# Reshaping a minibinder's interface with RsfS

The starting design was a helical minibinder of 90 residues, set against the ribosomal silencing factor RsfS from Syntrophomonadaceae.

Target sequence: MTDWELAKRIADVASEEKAVDVVVLDVREMTVLADYFVIASGRSTIQVKMIAENIEDMLLEEGYRALRREGFNEGRWIVLDYGSVIVHVFRQQEREYYQLEKLWAS

Starting binder: PSEKEKAFLNPGADAKLLRELVREAIRKYAKNPDPDDPANVTVSLDDHKAFFKDLKEDFPEKIAKQVLYAVGIILSREYGISFDDVLKAV

In silico complex, binder last:
């Protein structure tokens, strides 16, 4: 899979798991950290963890393992780092508070 | 603008400059600050806040936040330092 196809597939899994406000951001011109961010929200810490787990499960079936997992125990802001693609799964209130995607827009 | 001018305006877009900022942040703000000994580097919430304050003196706030985020991810990837305190410093 290309990095764009990976990001899109992750976004599709998040949508299938009923995540809200799923976005893919192209950050190639803004940072060397990654090529794409995928940002999604869950309504509860339980849903946030479930979204992240289902993304990990799908990607493992495709042969991808996250380099780093952060925030899983709390389920308020989970980061799944796949290198060229970084996944952010927020609880809705944390997404509104941090406004991460605003940093990379416009 | 040249590649150097773009990096000056947004240091998070230049891999070399970003890595130098990480090393400087470790040397200036971290406890036991040896960037070549990642197992022993520690960075506290107060350290992240001090770094963010200094970034805001040199860069617009949006850029300073982007750099703080990028530094936080690199600290996680290469130094094993939790990303949690980056959230709280913003």
């Amino acid at each position: 899979m290309t990095d764009w196809e990976l990001a899109k597939r992750i976004a599709d899994v998040a949508s299938e798991e009923k995540a809200v406000d799923v976005v893919v951001l192209d950050v190639r011109e803004m940072t060397v950290l990654a090529d794409y961010f995928v940002i999604a929200s869950g309504r509860s810490t339980i849903q946030v963890k479930m979204i992240a787990e289902n993304i990990e499960d799908m990607l493992l079936e495709e042969g991808y393992r996250a380099l780093r997992r952060e925030g899983f125990n709390e389920g308020r802001w989970i980061v799944l780092d796949y290198g060229s693609v970084i996944v952010h799964v927020f609880r809705q209130q944390e997404r509104e508070y941090y406004q991460l995607e605003k940093l990379w827009a416009s | 603008p040249s590649e150097k001018e773009k990096a000056f305006l947004n240091p998070g877009a230049d891999a070399k400059l970003l890595r130098e900022l990480v090393r400087e942040a470790i040397r200036k703000y971290a406890k036991n600050p040896d960037p070549d000994d990642p197992a022993n580097v520690t960075v506290s919430l107060d350290d992240h806040k001090a770094f963010f304050k200094d970034l805001k003196e040199d860069f617009p706030e949006k850029i300073a936040k982007q750099v703080l985020y990028a530094v936080g991810i690199i600290l996680s990837r290469e130094y094993g330092i939790s990303f949690d305190d980056v959230l709280k410093a913003v």

Binder helix 4 ran through the middle of the interface, placing Y69 among target L33, F37, H88, L100 and W104, and pairing R77 with target D81 in a salt bridge. Helix 5 rested on the target's sheet around W77, while the start of helix 2 met the target loop containing M30, T31 and V32. All structures and binding changes were computed, not measured in a lab.

Each mutant was made from the parent, the best design so far, and its changes were carried forward only if it ranked higher. Residues belong to the binder unless marked as the target's.

## The central helix

The binder with K62I/Q66E was predicted to underperform the parent. K62 and Q66 had both leaned on target L103 and hydrogen-bonded to the target's backbone. Isoleucine and glutamate side chains cannot normally donate such bonds, but the mutant could not be placed reliably, so the cause remained uncertain.

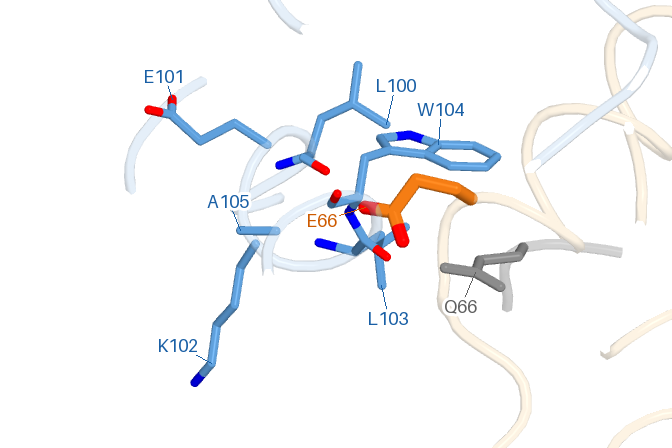
Q66E overlaid on the parent's pose, with the old side chain in gray, the new one in orange and target residues, including L103 and W104, in blue. The close-ups each come from a single predicted structure, whose polar contacts are dashed; the text goes by what most predictions agree on, which may be fewer bonds.

Judged against the parent, the N10H/Y69P mutant's predicted hold on the target was looser. N10 had hydrogen-bonded to the backbone of target M30, and Y69 had filled a largely hydrophobic pocket while bonding to target H88. Proline removes that aromatic ring and tends to disrupt helices, a plausible cause, although no dependable pose emerged and N10H may have contributed.

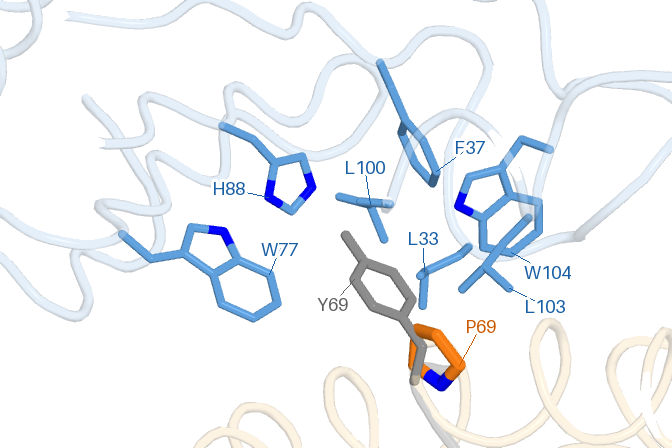
Y69P overlaid on the parent's pose, near target F37, H88, L100 and W104.

## The target's sheet and loop

In the D84I mutant, the modelled bond with the target was stronger than in the parent. D84 had made no lasting contact, whereas I84 lay against target E70, W77 and V79 and hydrogen-bonded through its backbone to that glutamate. Contacts elsewhere shifted in both directions, but a branched hydrocarbon probably suited this largely nonpolar patch better than a carboxylate. This mutant became the parent.

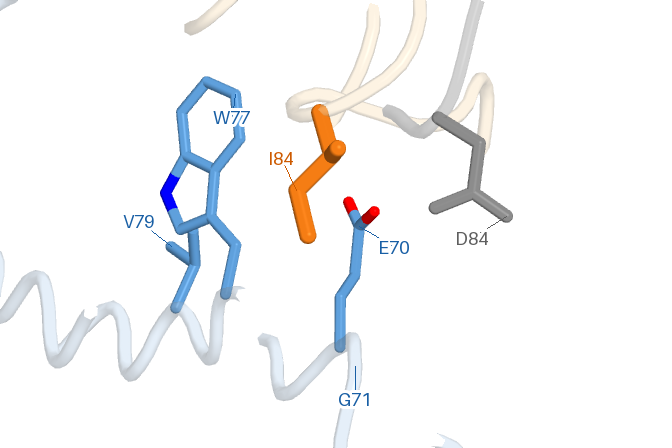
D84I beside target E70, W77 and V79.

The binder with I74L matched the parent in predicted binding. Leucine rested on target L33 as isoleucine had, suggesting that either branching pattern fitted there.

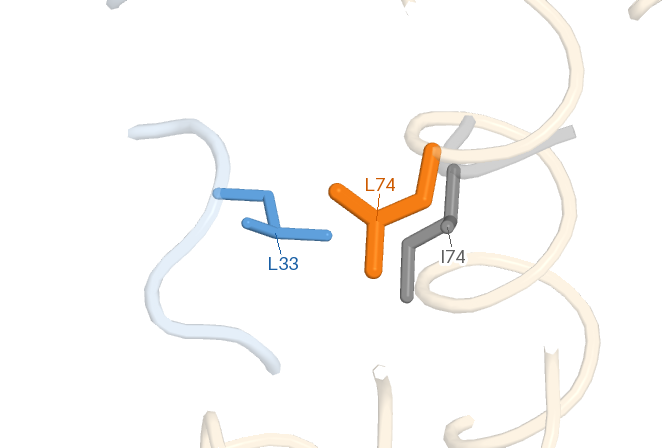
I74L next to target L33.

Compared with the parent, D14Q/A15E had a far firmer computed hold. D14 had lacked a steady partner, but Q14 hydrogen-bonded to target T31 and to the backbone of target M30 and V32. Position 15 only grazed target V32 before and after, and N10 and G12 lost bonds to the same loop. Glutamine reaches farther than aspartate and can donate as well as accept hydrogen bonds, which may explain the gain, although neither change was tested alone. Both were carried forward.

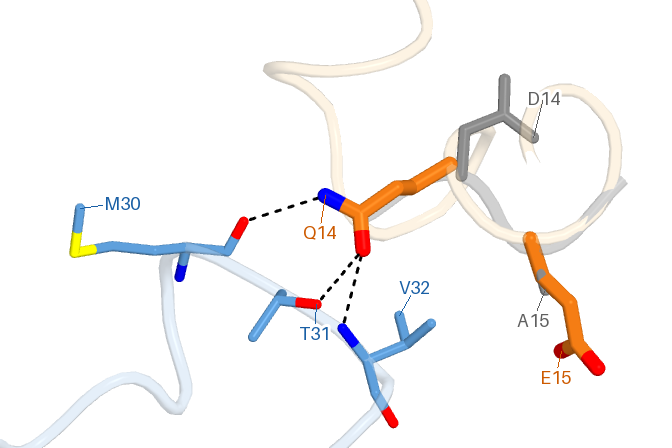
D14Q/A15E along target M30, T31 and V32.

In the V43L/L87M mutant, binding was predicted to be stronger than in the parent. Position 43 had no steady target contact in either form, and M87 lay on target W77 as leucine had. Elsewhere, Q14 settled against target V32. Flexible methionine might fit the tryptophan more closely, but the contacts did not establish which change helped. The pair passed into the new parent.

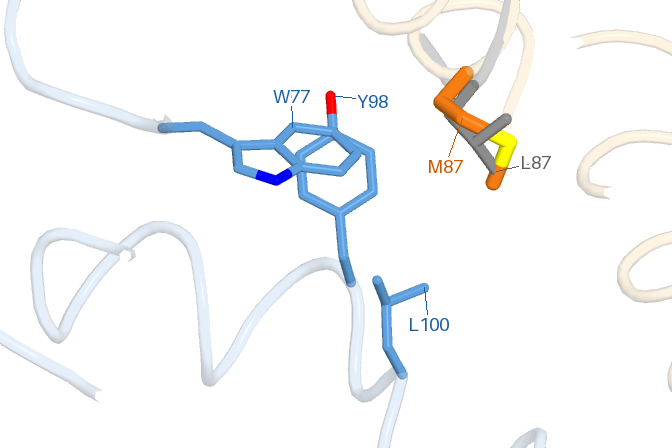
L87M near target W77, Y98 and L100.

## Around the target's C-terminal helix

The binder with A70S was expected to bind about as well as the parent. Alanine had sat against target L33, while serine only brushed target T31, L33 and W104. Its hydroxyl gained no hydrogen bond, and A70 stayed.

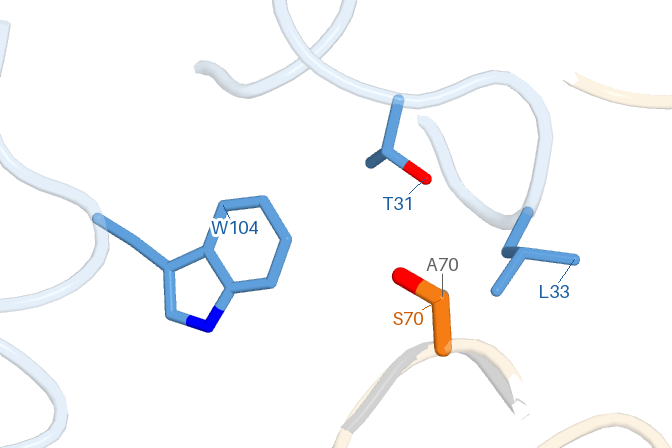
A70S among target T31, L33 and W104.

Against the parent, the Q66F/I84Q mutant's modelled grip was far looser. F66 touched target L100 and L103, but gave up glutamine's bond to the target backbone and its contact with target W104. K62 and K65 also lost their packing against target L103. Q84 kept isoleucine's partners and added a bond to the backbone of target W77. A bulky ring at 66 may have unsettled its neighbors, or a polar amide at 84 may have been costly to bury. The paired changes left both readings open.

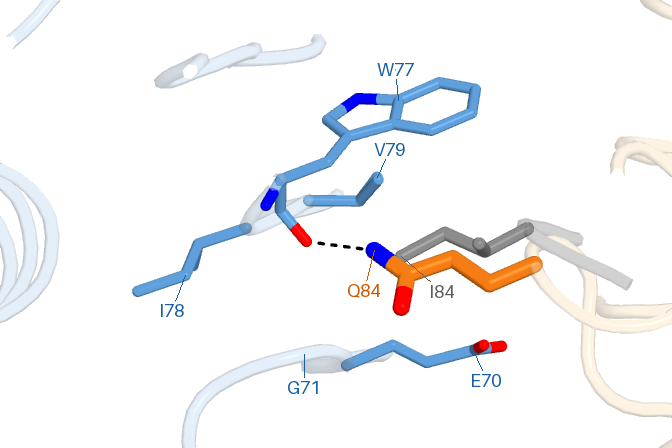
I84Q beside target E70, W77 and V79.

With K65Y/I81K, the predicted bond was about as strong as the parent's. Y65 kept lysine's contact with target L103, reached target L100 and hydrogen-bonded to the backbone of target Y98. Position 81 still only skimmed target R68. The added contacts brought the pair no net advantage.

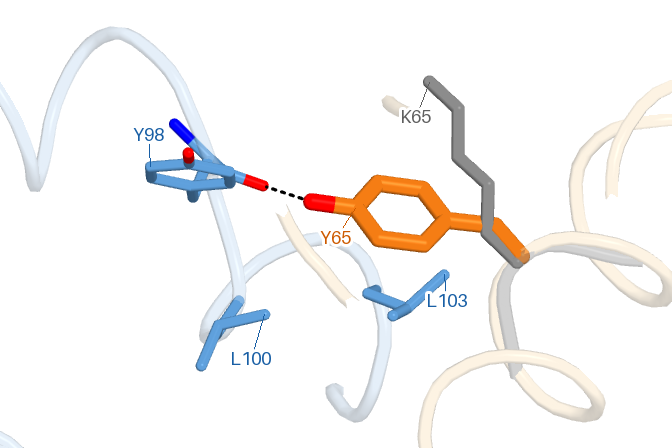
K65Y near target Y98, L100 and L103.

The Q66M binder matched the parent in computed affinity. Methionine stayed against target L103 and W104 without glutamine's hydrogen bond to the target backbone. That bond therefore seemed dispensable, at least when a flexible side chain preserved the packing.

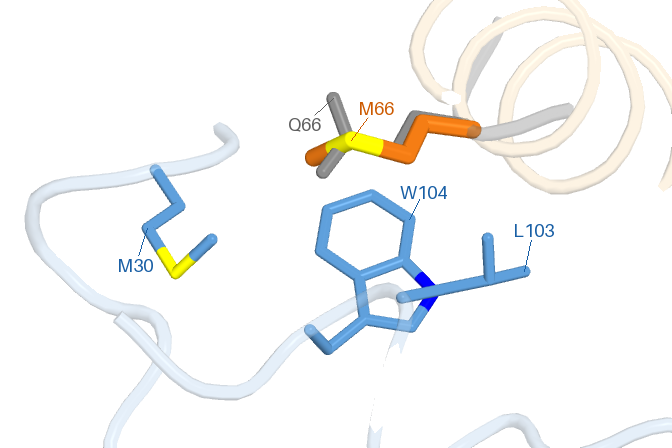
Q66M with target M30, L103 and W104.

The K65E mutant's predicted hold was neither firmer nor looser than the parent's. Glutamate leaned on target L103 as lysine had, so charge appeared to matter little at this position.

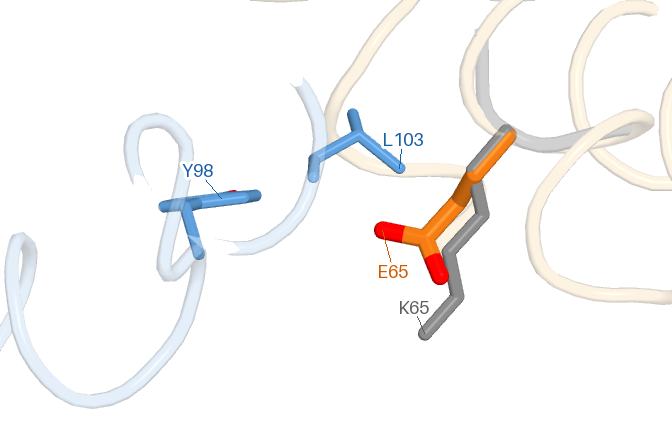
K65E beside target Y98 and L103.

## Aromatic side chains and their surroundings

In the P11L/F83M mutant, modelled binding was as strong as in the parent. L11 spread across target E29 through V32, a loop that proline had scarcely reached. M83 retained phenylalanine's contacts with target W77 and V79 but lost target H88. A gain at one site may have offset a loss at the other, or both changes may have been neutral.

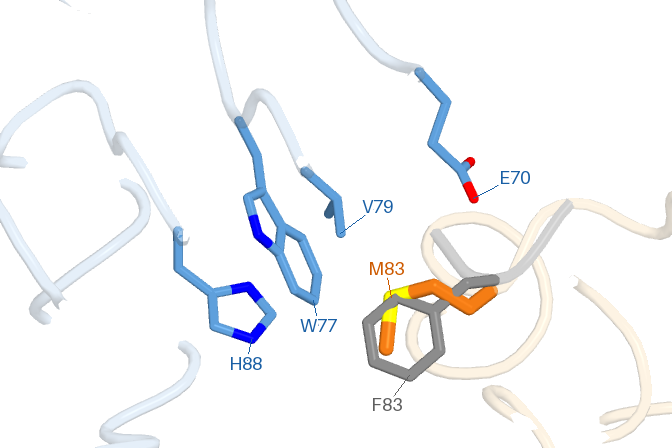
F83M among target E70, W77, V79 and H88.

The binder with F83Y was predicted to fall short of the parent. Tyrosine kept the same partners, target E70, W77, V79 and H88, so the local contacts did not explain the drop. A70 lost touch with target L33, but that had also happened in P11L/F83M. Possibly the added hydroxyl was hard to accommodate without a hydrogen bond of its own.

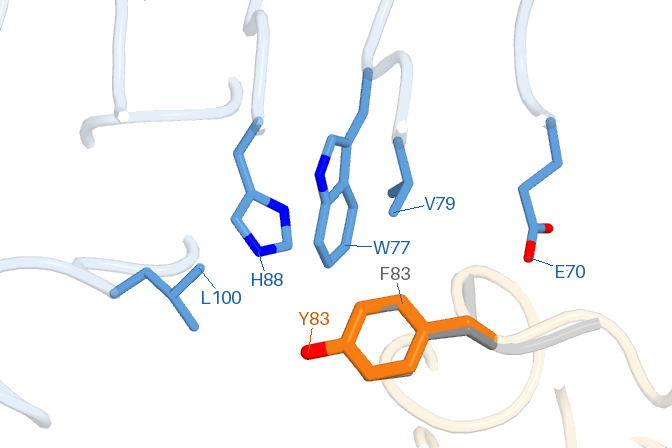
F83Y with target E70, W77, V79, H88 and L100.

Relative to the parent, S44G neither tightened nor loosened the computed hold. This loop position made no persistent contact with the target as serine or as glycine.

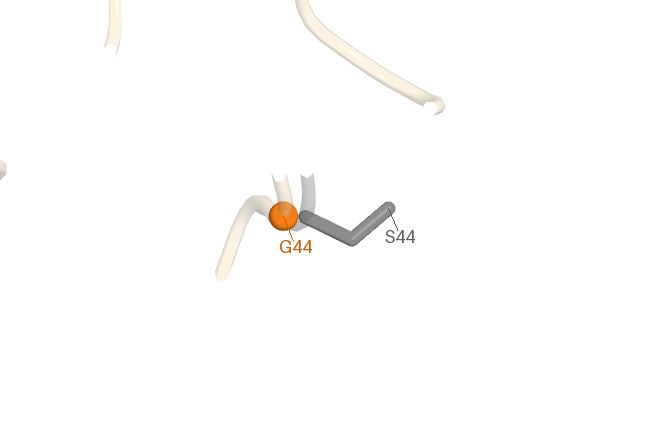
S44G, with no target residue close enough to be drawn.

In the E15V/Y69E mutant, the predicted bond was weaker than in the parent. V15 made fuller contact with target V32. E69 still touched target L100 and W104 and hydrogen-bonded to the latter, but lost tyrosine's contacts with target F37 and H88. Placing a charge in this largely hydrophobic pocket was a plausible cost, though E15V's share was unknown.

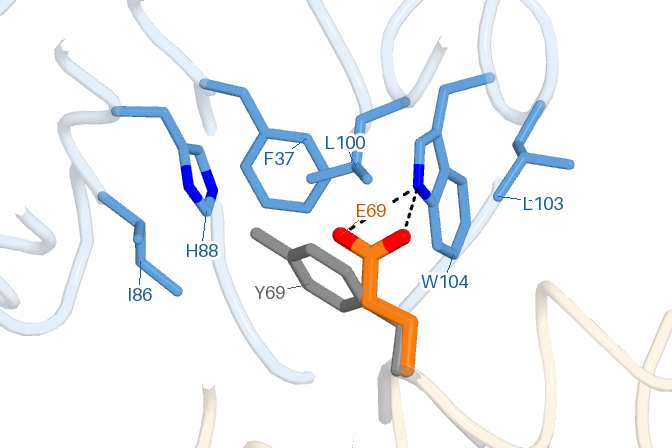
Y69E among target F37, H88, L100 and W104.

## The rim and the hydrophobic patches

The binder with K4L/G80N was modelled as level with the parent. Position 4 had no steady contact either way, and position 80 remained at the fringe of target R68. That arginine lost a hydrogen bond to S76 and gained one to the backbone of R77, perhaps an even exchange.

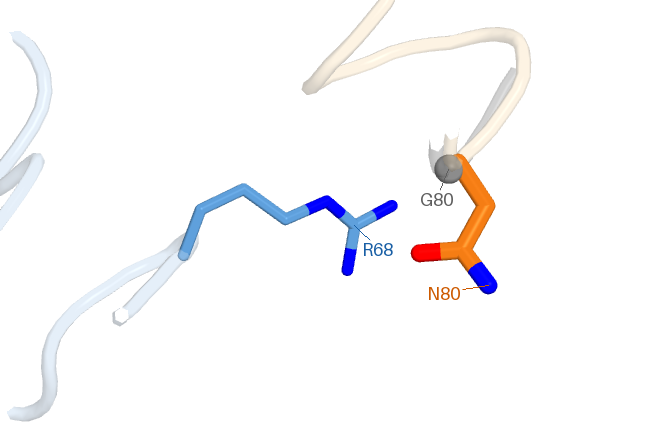
G80N near target R68.

Judged against the parent, the P11L/F83L mutant's expected grip was about the same. L11 again lay along the target loop, while L83 kept its backbone bond to target E70 and its packing with target V79, but lost target W77 and H88. The ring at 83 thus appeared replaceable, at least alongside P11L.

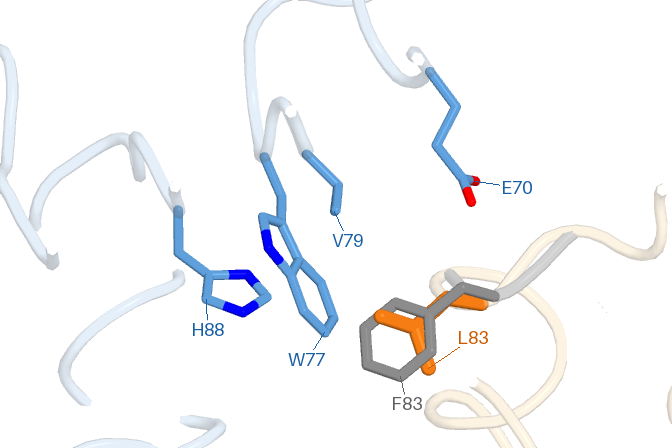
F83L beside target E70, W77, V79 and H88.

With M87H, computed binding was as strong as the parent's. Histidine took methionine's place against target W77, suggesting that this site could accept a more polar ring.

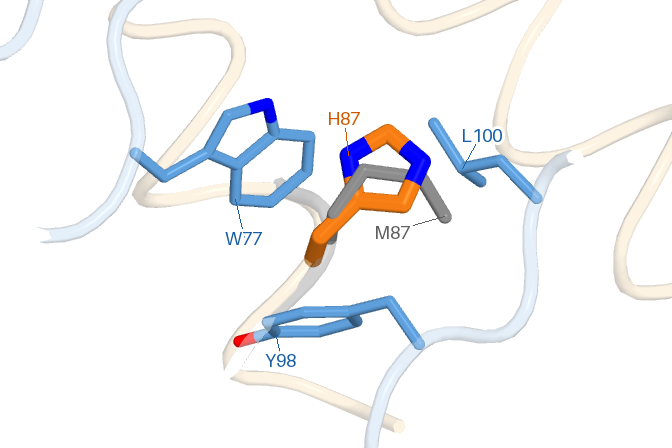
M87H near target W77, Y98 and L100.

The I74T binder was predicted to match the parent. The smaller threonine hardly reached target L33, on which isoleucine had rested. Y69 gained contact with that leucine and may have compensated.

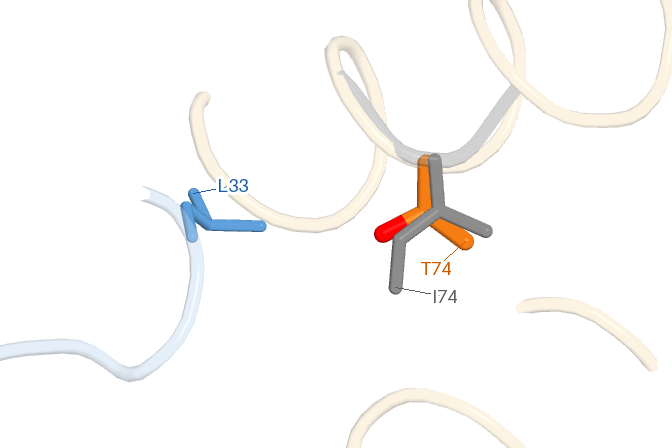
I74T next to target L33.

## What RsfS wants from a binder

The best design overall carried D14Q/A15E/V43L/D84I/L87M. It ranked far above the start in predicted binding, and its interface was modelled with confidence.

Final binder: PSEKEKAFLNPGAQEKLLRELVREAIRKYAKNPDPDDPANVTLSLDDHKAFFKDLKEDFPEKIAKQVLYAVGIILSREYGISFIDVMKAV

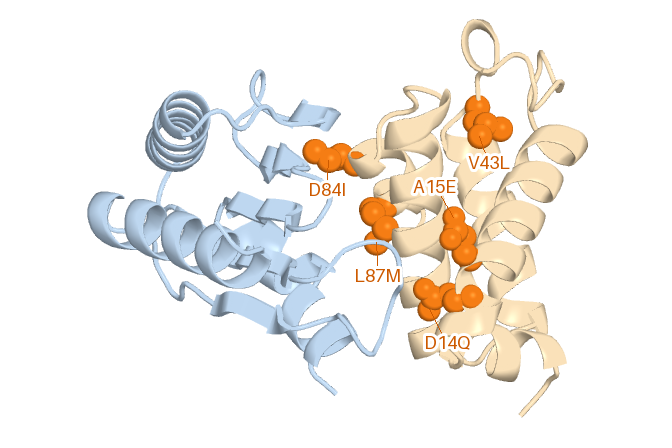
The whole final complex, with the target in pale blue, the binder in pale orange and side chains that differ from the start as orange spheres.

The predictions favored a binder that engaged the target's loop, pocket and sheet together. At the loop, they favored glutamine at 14, introduced with E15, offering a neutral amide to target T31 and the neighboring backbone. In the center, the best design kept aromatic Y69 in the pocket, hydrophobic I73 against target L33 and I86, and positive R77 opposite target D81, although 73 and 77 were never varied. On the sheet, the predictions favored nonpolar side chains at 83 and 84 over target W77 and V79, with isoleucine at 84 the only gain traced to a single change.

Positions 65, 70, 74 and 87 tolerated the alternatives tried, and 66 accepted methionine. The predictions argued against tyrosine at 83 and aspartate at 84. With less certainty, because the changes came in pairs, they also disfavored proline or glutamate at 69, and the combinations K62I/Q66E and Q66F/I84Q.